The target is an actinomycete oxidoreductase of the deazaflavin-dependent nitroreductase family. The binding site combines strands, loops and short helical stretches, and is rich in arginine and tryptophan.

Target sequence: MHQSGVSGDGAAWPAEALDAPFAYLTTTGRVSGRPHRIEIWFALDGQRVFLMSGGRDRSDWVKNLMVTPEATVEIAGVRRSGRAVVVGTESPDDALARRLLVSKYQRRDELRDWGVRSLPVVIEVG

Starting minibinder: MEELIKKNVKEELAKYGIEDPDVVEHLTSNLFLDTEFFLEYRGLSIDNEEEFIKEMSKYYAERYSKGEYLSDGQGSIADKMERVLKKLQ

Folding the sequences together gives this model.
């Protein structure tokens, strides 16, 4: 009997996730310890989920992730747990995050400034 | 603006039996930042700040009570904010 191998990337997102308009990010409230679930723009790079905060580190979800980096991401009804990493300006992922999110969501030129100033965060699922 | 948002968010959440200070702070921060992004993203200003905040706080509390949150003025929330501005004119 052929062993078809271990399922490939079992943490991979389904194909319909690529075109989903939103992810639902659940962070841990830094004061209460309770879950905070938000609707958010996202872009996929393989299993990785790129997010950007226009409020940078002032946003509640970024503040929560800086205390507790474990998060749950739901895309197209599929939930995955992951760990958040704030993307540094010297990382090649910085330019990648900006390109992926702007290209996915911009319809005209309205995201030019947002795409430059925002703080990228990647969720490493798995 | 943020203190006015906090007052209205607290009032609206109370209608759903929600008084948790962490939730009040969460929604206040989200609505404040979402409004800043919206005004910038759409190049708009608010003439009737008090009524706009009242309407948006009501919307945020309602969405929270259903287990649905919004963030950073992205997507669907920007359209809602613009509709509220037009209604108030």
């Amino acid at each position: 009997m052929h062993q078809s191998g271990v399922s490939g990337d079992g943490a991979a997102w389904p194909a319909e996730a690529l075109d989903a308009p939103f992810a639902y990010l659940t962070t841990t409230g830094r004061v209460s310890g309770r879950p905070h679930r938000i609707e958010i723009w996202f872009a996929l790079d393989g299993q990785r989920v790129f997010l950007m905060s226009g409020g940078r580190d002032r946003s509640d979800w970024v503040k929560n992730l800086m205390v507790t980096p474990e998060a749950t991401v739901e895309i197209a009804g599929v939930r995955r747990s992951g760990r958040a990493v704030v993307v540094g300006t010297e990382s090649p992922d910085d330019a990648l995050a900006r390109r992926l999110l702007v290209s996915k969501y911009q319809r005209r030129d309205e995201l030019r400034d947002w795409g430059v100033r925002s703080l990228p965060v990647v969720i490493e699922v798995g | 603006m943020e203190e006015l948002i906090k007052k209205n968010v607290k009032e609206e959440l109370a209608k759903y039996g929600i008084e948790d200070p962490d939730v009040v702070e969460h929604l206040t921060s989200n609505l404040f930042l979402d409004t800043e992004f919206f005004l910038e993203y759409r190049g708009l200003s608010i003439d009737n700040e008090e009524e706009f905040i009242k309407e948006m706080s009501k919307y945020y509390a309602e969405r929270y009570s259903k287990g649905e949150y919004l963030s950073d003025g992205q997507g669907s929330i920007a359209d809602k904010m613009e509709r509220v501005l037009k209604k108030l004119q």

The binder meets this site with its second helix and a loop spanning positions 69 to 76. All structures and binding effects here are computed, not measured. Each mutant is built on and compared with the reference, the best design so far.

## Mutant 1

Changing Y to E at position 41, L to P at 70 and D to V at 72 is predicted to be very harmful. In the reference, these residues respectively touch target E110 and L111, lie against target E39, and hydrogen-bond to target W61. The mutant has no reliable placement, so the cause is unresolved.

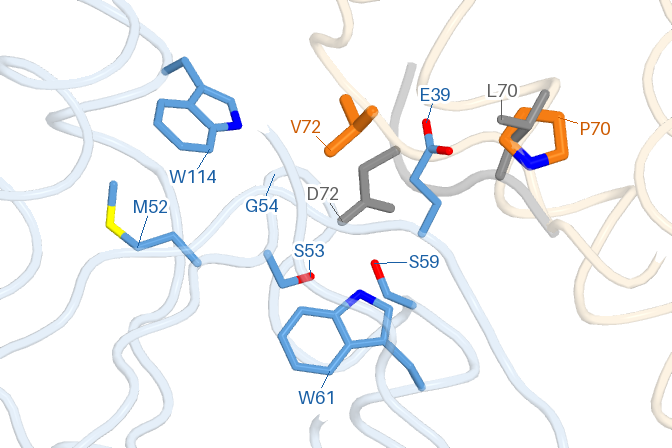
Substitutions at 70 and 72 near target E39 and W61, with old side chains gray, new ones orange and target residues blue. The close-ups each come from a single predicted structure, whose polar contacts are dashed; the text follows the consensus of the predictions, so the two can differ.

## Mutant 2

With H to D at position 26 and S to K at 71, the binder is much less likely to bind, by the model. H26 hydrogen-bonds to target H36 and D60, while S71 grazes the target's I38–I40 strand. No dependable pose emerges; aspartate may repel target D60.

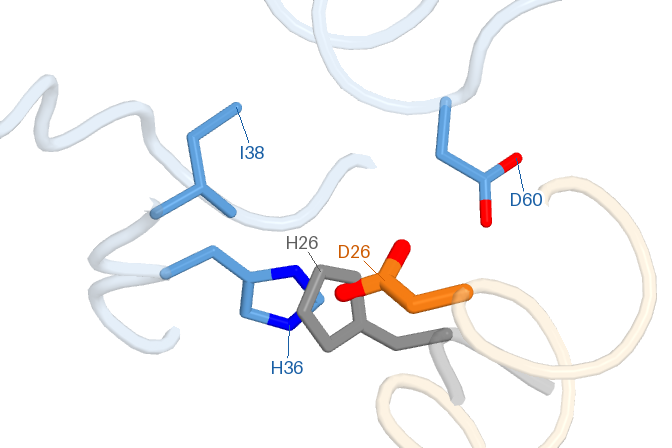
H to D at position 26, with target H36, I38 and D60.

## Mutant 3

Y to K at position 69 is predicted to be harmful. The loop tyrosine rests on target H36, R37 and I38 and pairs its backbone with target E39. With lysine the placement is uncertain, suggesting that a flexible, charged chain poorly replaces the ring.

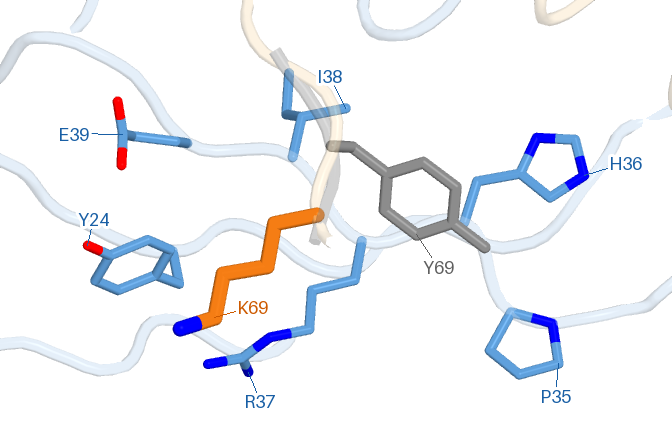
Y to K at position 69, with target H36 through E39.

## Mutant 4

Q to Y at position 74 makes binding far less likely, by the model. Glutamine lies against target W41 and hydrogen-bonds to its backbone. Tyrosine yields no trustworthy pose, perhaps because its rigid ring cannot reproduce that bond.

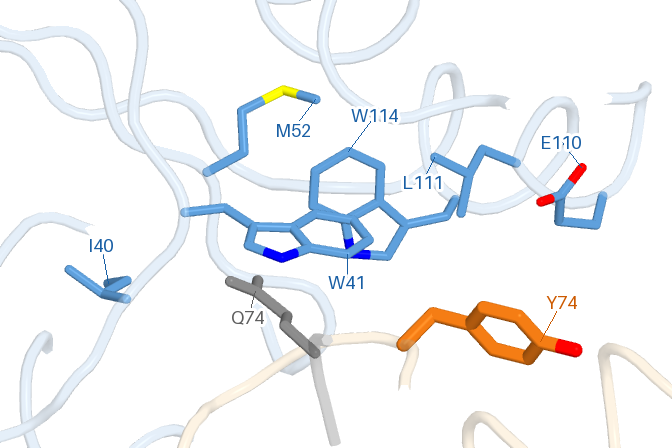
Q to Y at position 74, with target I40, W41 and M52.

## Mutant 5

Together, L to I at position 33 and L to F at 70 are predicted to be helpful, and both enter the reference. In the helix, residue 33 keeps target R58 and trades S59 for G55, while loop residue 70 loses steady contact with target E39. Binder F37 and Y41 now reach target W41, and Y69 hydrogen-bonds to target H36. These gains may outweigh lost contacts with target S32 and R34.

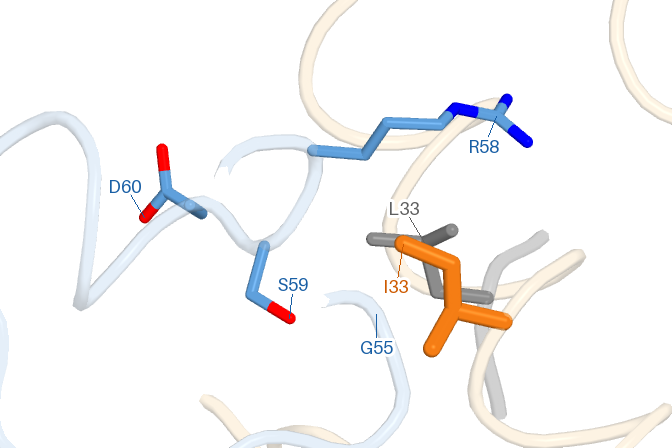
L to I at position 33, with target G55, R58 and S59.

## Mutant 6

Y to I at position 59, E to K at 62 and S to A at 71 make the binder much more likely to bind, by the model. All are carried forward. Positions 59 and 62, in the third helix, have no steady target contact before or after. S71 touched target I38, whereas A71 nestles against target I40 and pairs its backbone with target E39, as at a sheet edge.

The pose shifts: binder D20, P21 and D22 gain contacts with target R34, V31 and G29, while F37 and Y41 leave the target's tryptophans. Alanine plausibly suits the hydrophobic neighbor, but its contribution is not isolated.

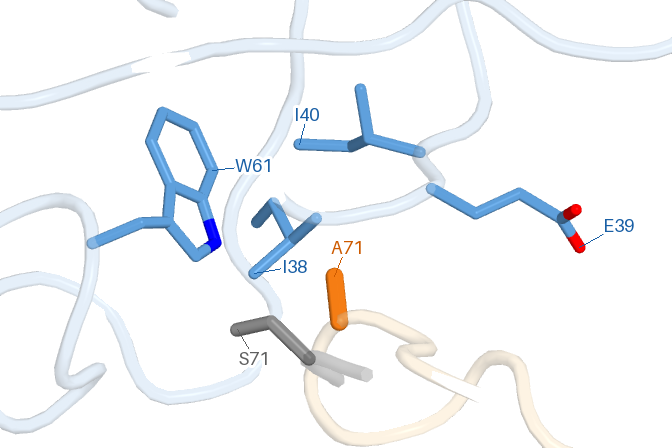
S to A at position 71, with target I38, E39 and I40.

## Mutant 7

The combination of I to E at position 33, F to S at 70 and D to I at 72 is predicted to be strongly harmful. Residue 33 leaves target G55 and R58 for S59. Residue 70 swaps packing on target E39 for backbone pairing, and residue 72 gives up hydrogen bonds to target G55 and S59 to lie along the strand. The binder shifts and loses contacts with target G29–V31, which the new pairing apparently cannot offset.

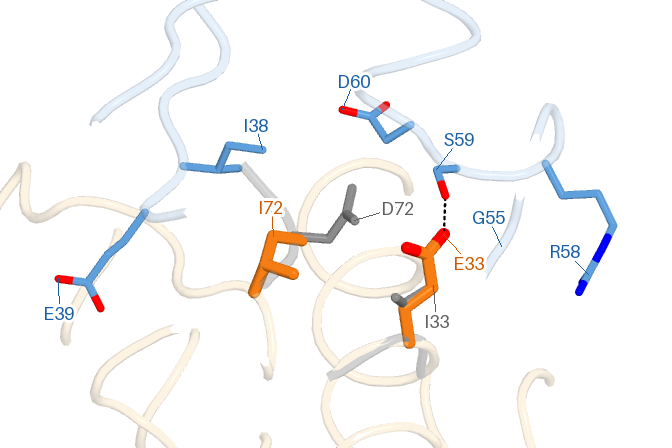
Substitutions at 33 and 72 near target I38, G55 and S59, with the old binder laid onto the new pose.

## Mutant 8

By the model, D to S at position 22, E to F at 25 and F to Y at 32 leave binding far less likely. Binder D22 hydrogen-bonds to the target's R30–S32 backbone, E25 forms a salt bridge with target R30, and F32 only brushes target R58. Removing both carboxylates may explain why no convincing pose remains.

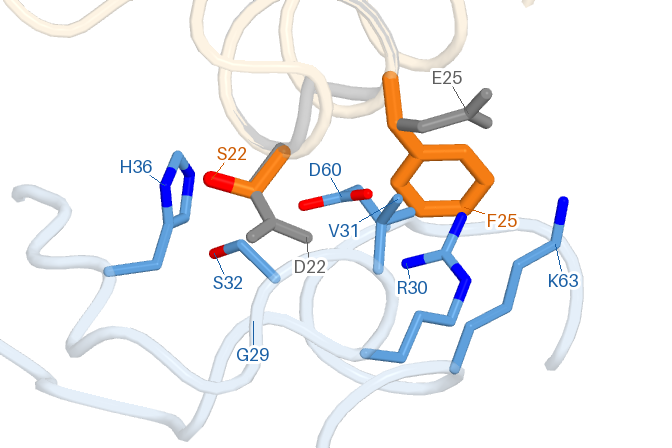
Substitutions at 22 and 25 near target R30–S32, with the mutant laid onto the reference pose.

## Mutant 9

E to G at position 25 with H to L at 26 is predicted to be very harmful. Glycine forfeits the salt bridge to target R30 and may loosen the helix. Residue 26 moves from target H36 to D60, which binder S29 no longer packs against.

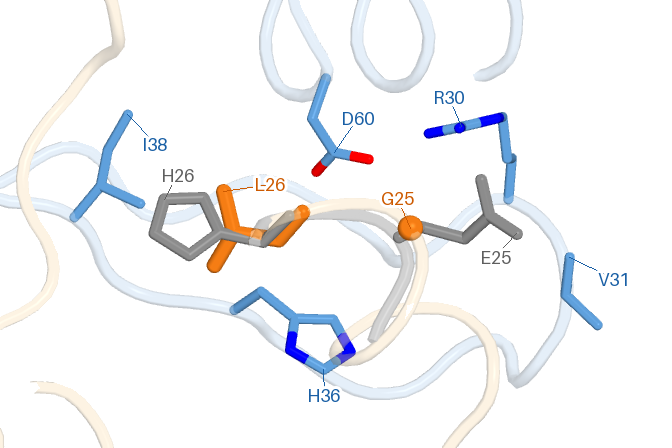
Substitutions at 25 and 26, with target R30, H36 and D60.

## Mutant 10

A mutant with D to H at position 22, D to H at 72 and G to Y at 73 is far less likely to bind, by the model. Both aspartates hydrogen-bond to target backbone and serines, and G73 skims target W41. The placement becomes unreliable, possibly because bulky rings disrupt these close approaches.

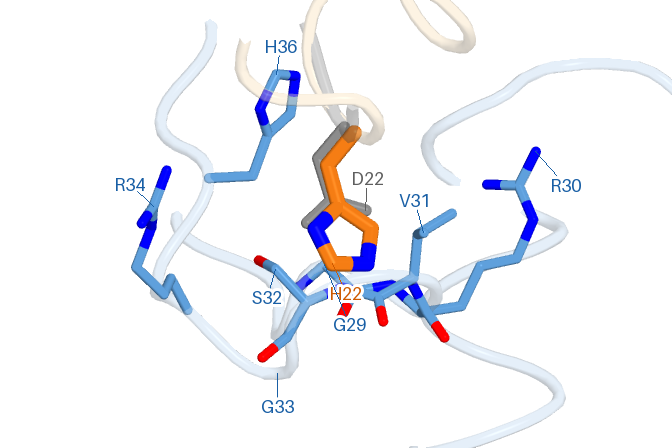
D to H at position 22 near target G29–S32, with the mutant laid onto the reference pose.

## Mutant 11

Y to E at position 41, now alone, is predicted to be helpful and joins the reference. This helix tyrosine had only a marginal contact with target E110, and glutamate makes no steady one. Binder H26 gains a backbone hydrogen bond with target D60, but the contacts give no direct explanation. Mutant 1 included the same substitution, so its partners or the earlier background probably mattered there.

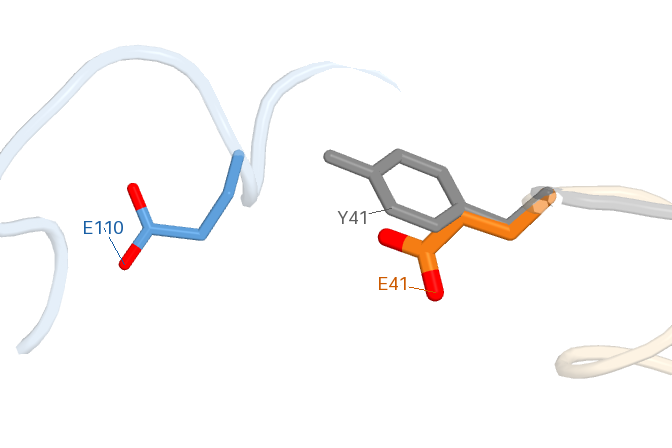
Y to E at position 41, with target E110.

## Mutant 12

Pairing H to D at position 26 with Q to H at 74 is predicted to be highly harmful. The original side chains engage target H36 and D60, and target W41, respectively. No credible pose is found, and either loss could be responsible.

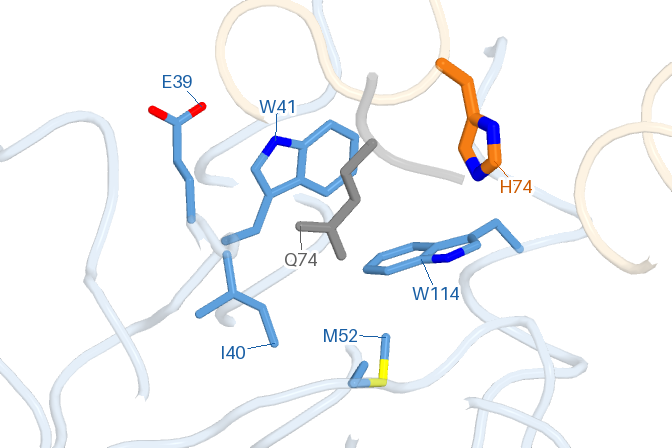
Q to H at position 74 near target W41, with the mutant laid onto the reference pose.

## Mutant 13

After E to S at position 41, F to L at 70 and A to S at 71, binding is much less likely, by the model. Residue 41 stays clear of the target. L70 keeps target E39 and adds target F22; S71 keeps alanine's contacts and adds a hydrogen bond to target W61. Yet binder P21 and D22 lose contacts with target G29–V31, so local gains may come at a distant cost.

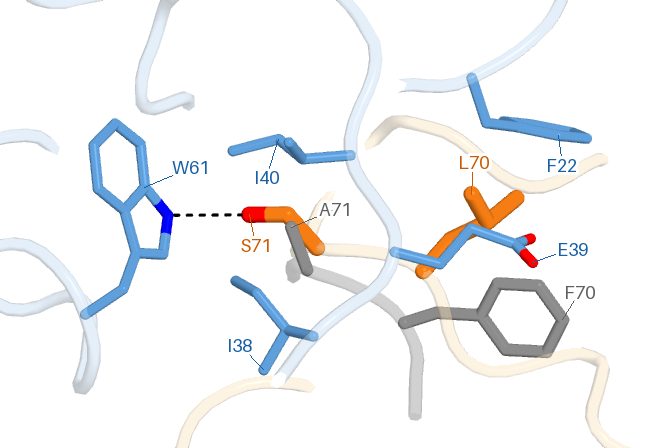
Substitutions at 70 and 71, with target F22, E39, I40 and W61.

## Mutant 14

H to N at position 26 plus Q to G at 74 is predicted to do severe harm, leaving the pose uncertain. Asparagine is polar but lacks the ring that lies against target H36 and D60, and glycine has no side chain to offer target W41.

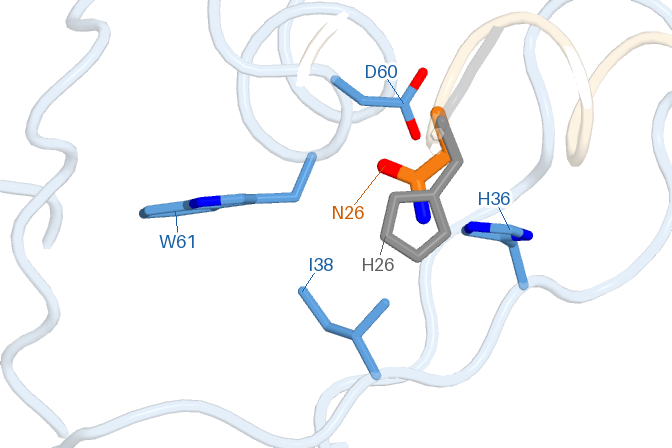
H to N at position 26 near target H36 and D60, with the mutant laid onto the reference pose.

## Mutant 15

F to E at position 37 is predicted to be harmless, with no clear gain, and the reference stands. This helix residue exchanges packing on target G54 for a salt bridge with target R117. Binder E40 loses its own bridge to that arginine and H26 loses some contacts, so the changes may cancel.

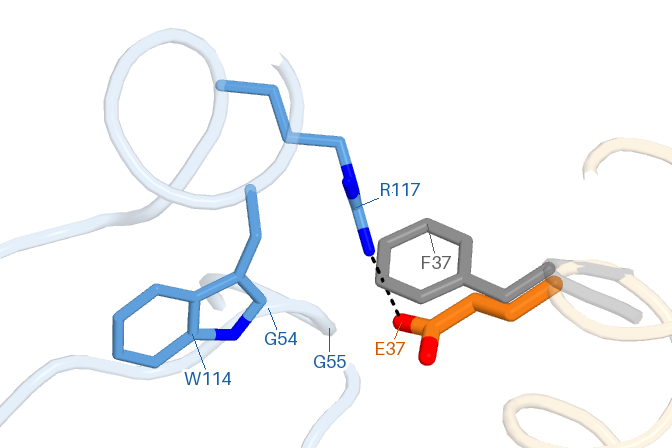
F to E at position 37, with target G54 and R117.

## Mutant 16

The model rates a binder with E to M at position 25, E to Y at 36 and Y to Q at 69 much less likely to bind. Salt bridges to target R30 and R58 disappear, and residue 69 abandons target I38 and E39. In a different pose, Y36 touches target E110 and Q69 reaches target H36, D60 and N64, apparently poor replacements.

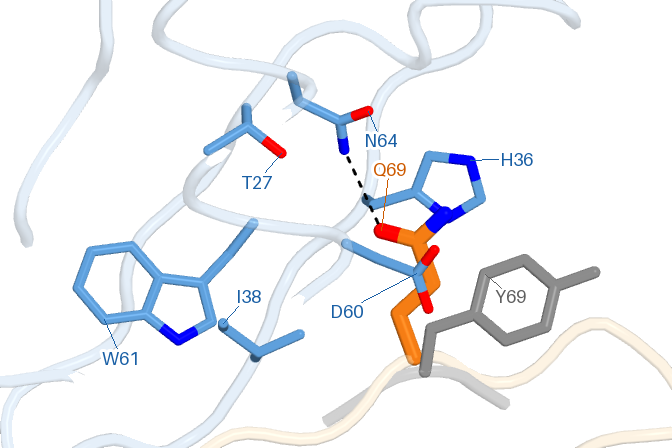
Y to Q at position 69 near target H36, D60 and N64, with the old binder laid onto the new pose.

## What the target wants

The best design is mutant 11, which carries I33, E41, I59, K62, F70 and A71 and is far more likely to bind than the start, by the model.

Final sequence: MEELIKKNVKEELAKYGIEDPDVVEHLTSNLFIDTEFFLEERGLSIDNEEEFIKEMSKIYAKRYSKGEYFADGQGSIADKMERVLKKLQ

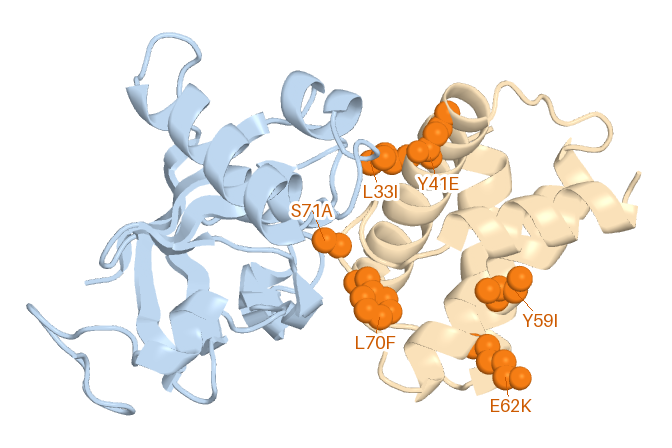
The final complex, with the target pale blue, the binder pale orange and side chains that differ from the start as orange spheres.

The predictions favor acidic binder residues at 20, 25, 36 and 40, facing target R34, R30, R58 and R117. They also favor aspartate at 22 for the target's R30–S32 loop, histidine at 26 against target H36 and D60, and a branched hydrophobic residue at 33.

In the binder's loop, they favor tyrosine at 69 and alanine at 71 along the target's I38–I40 strand, with phenylalanine between them, aspartate at 72 and glutamine at 74 for target W41. Positions 37 and 41 need not be aromatic.

Lysine at 69 and tyrosine at 74 are each predicted to be harmful alone. Replacing D22, E25, H26 or D72 also looks best avoided, although that evidence comes only from combined substitutions.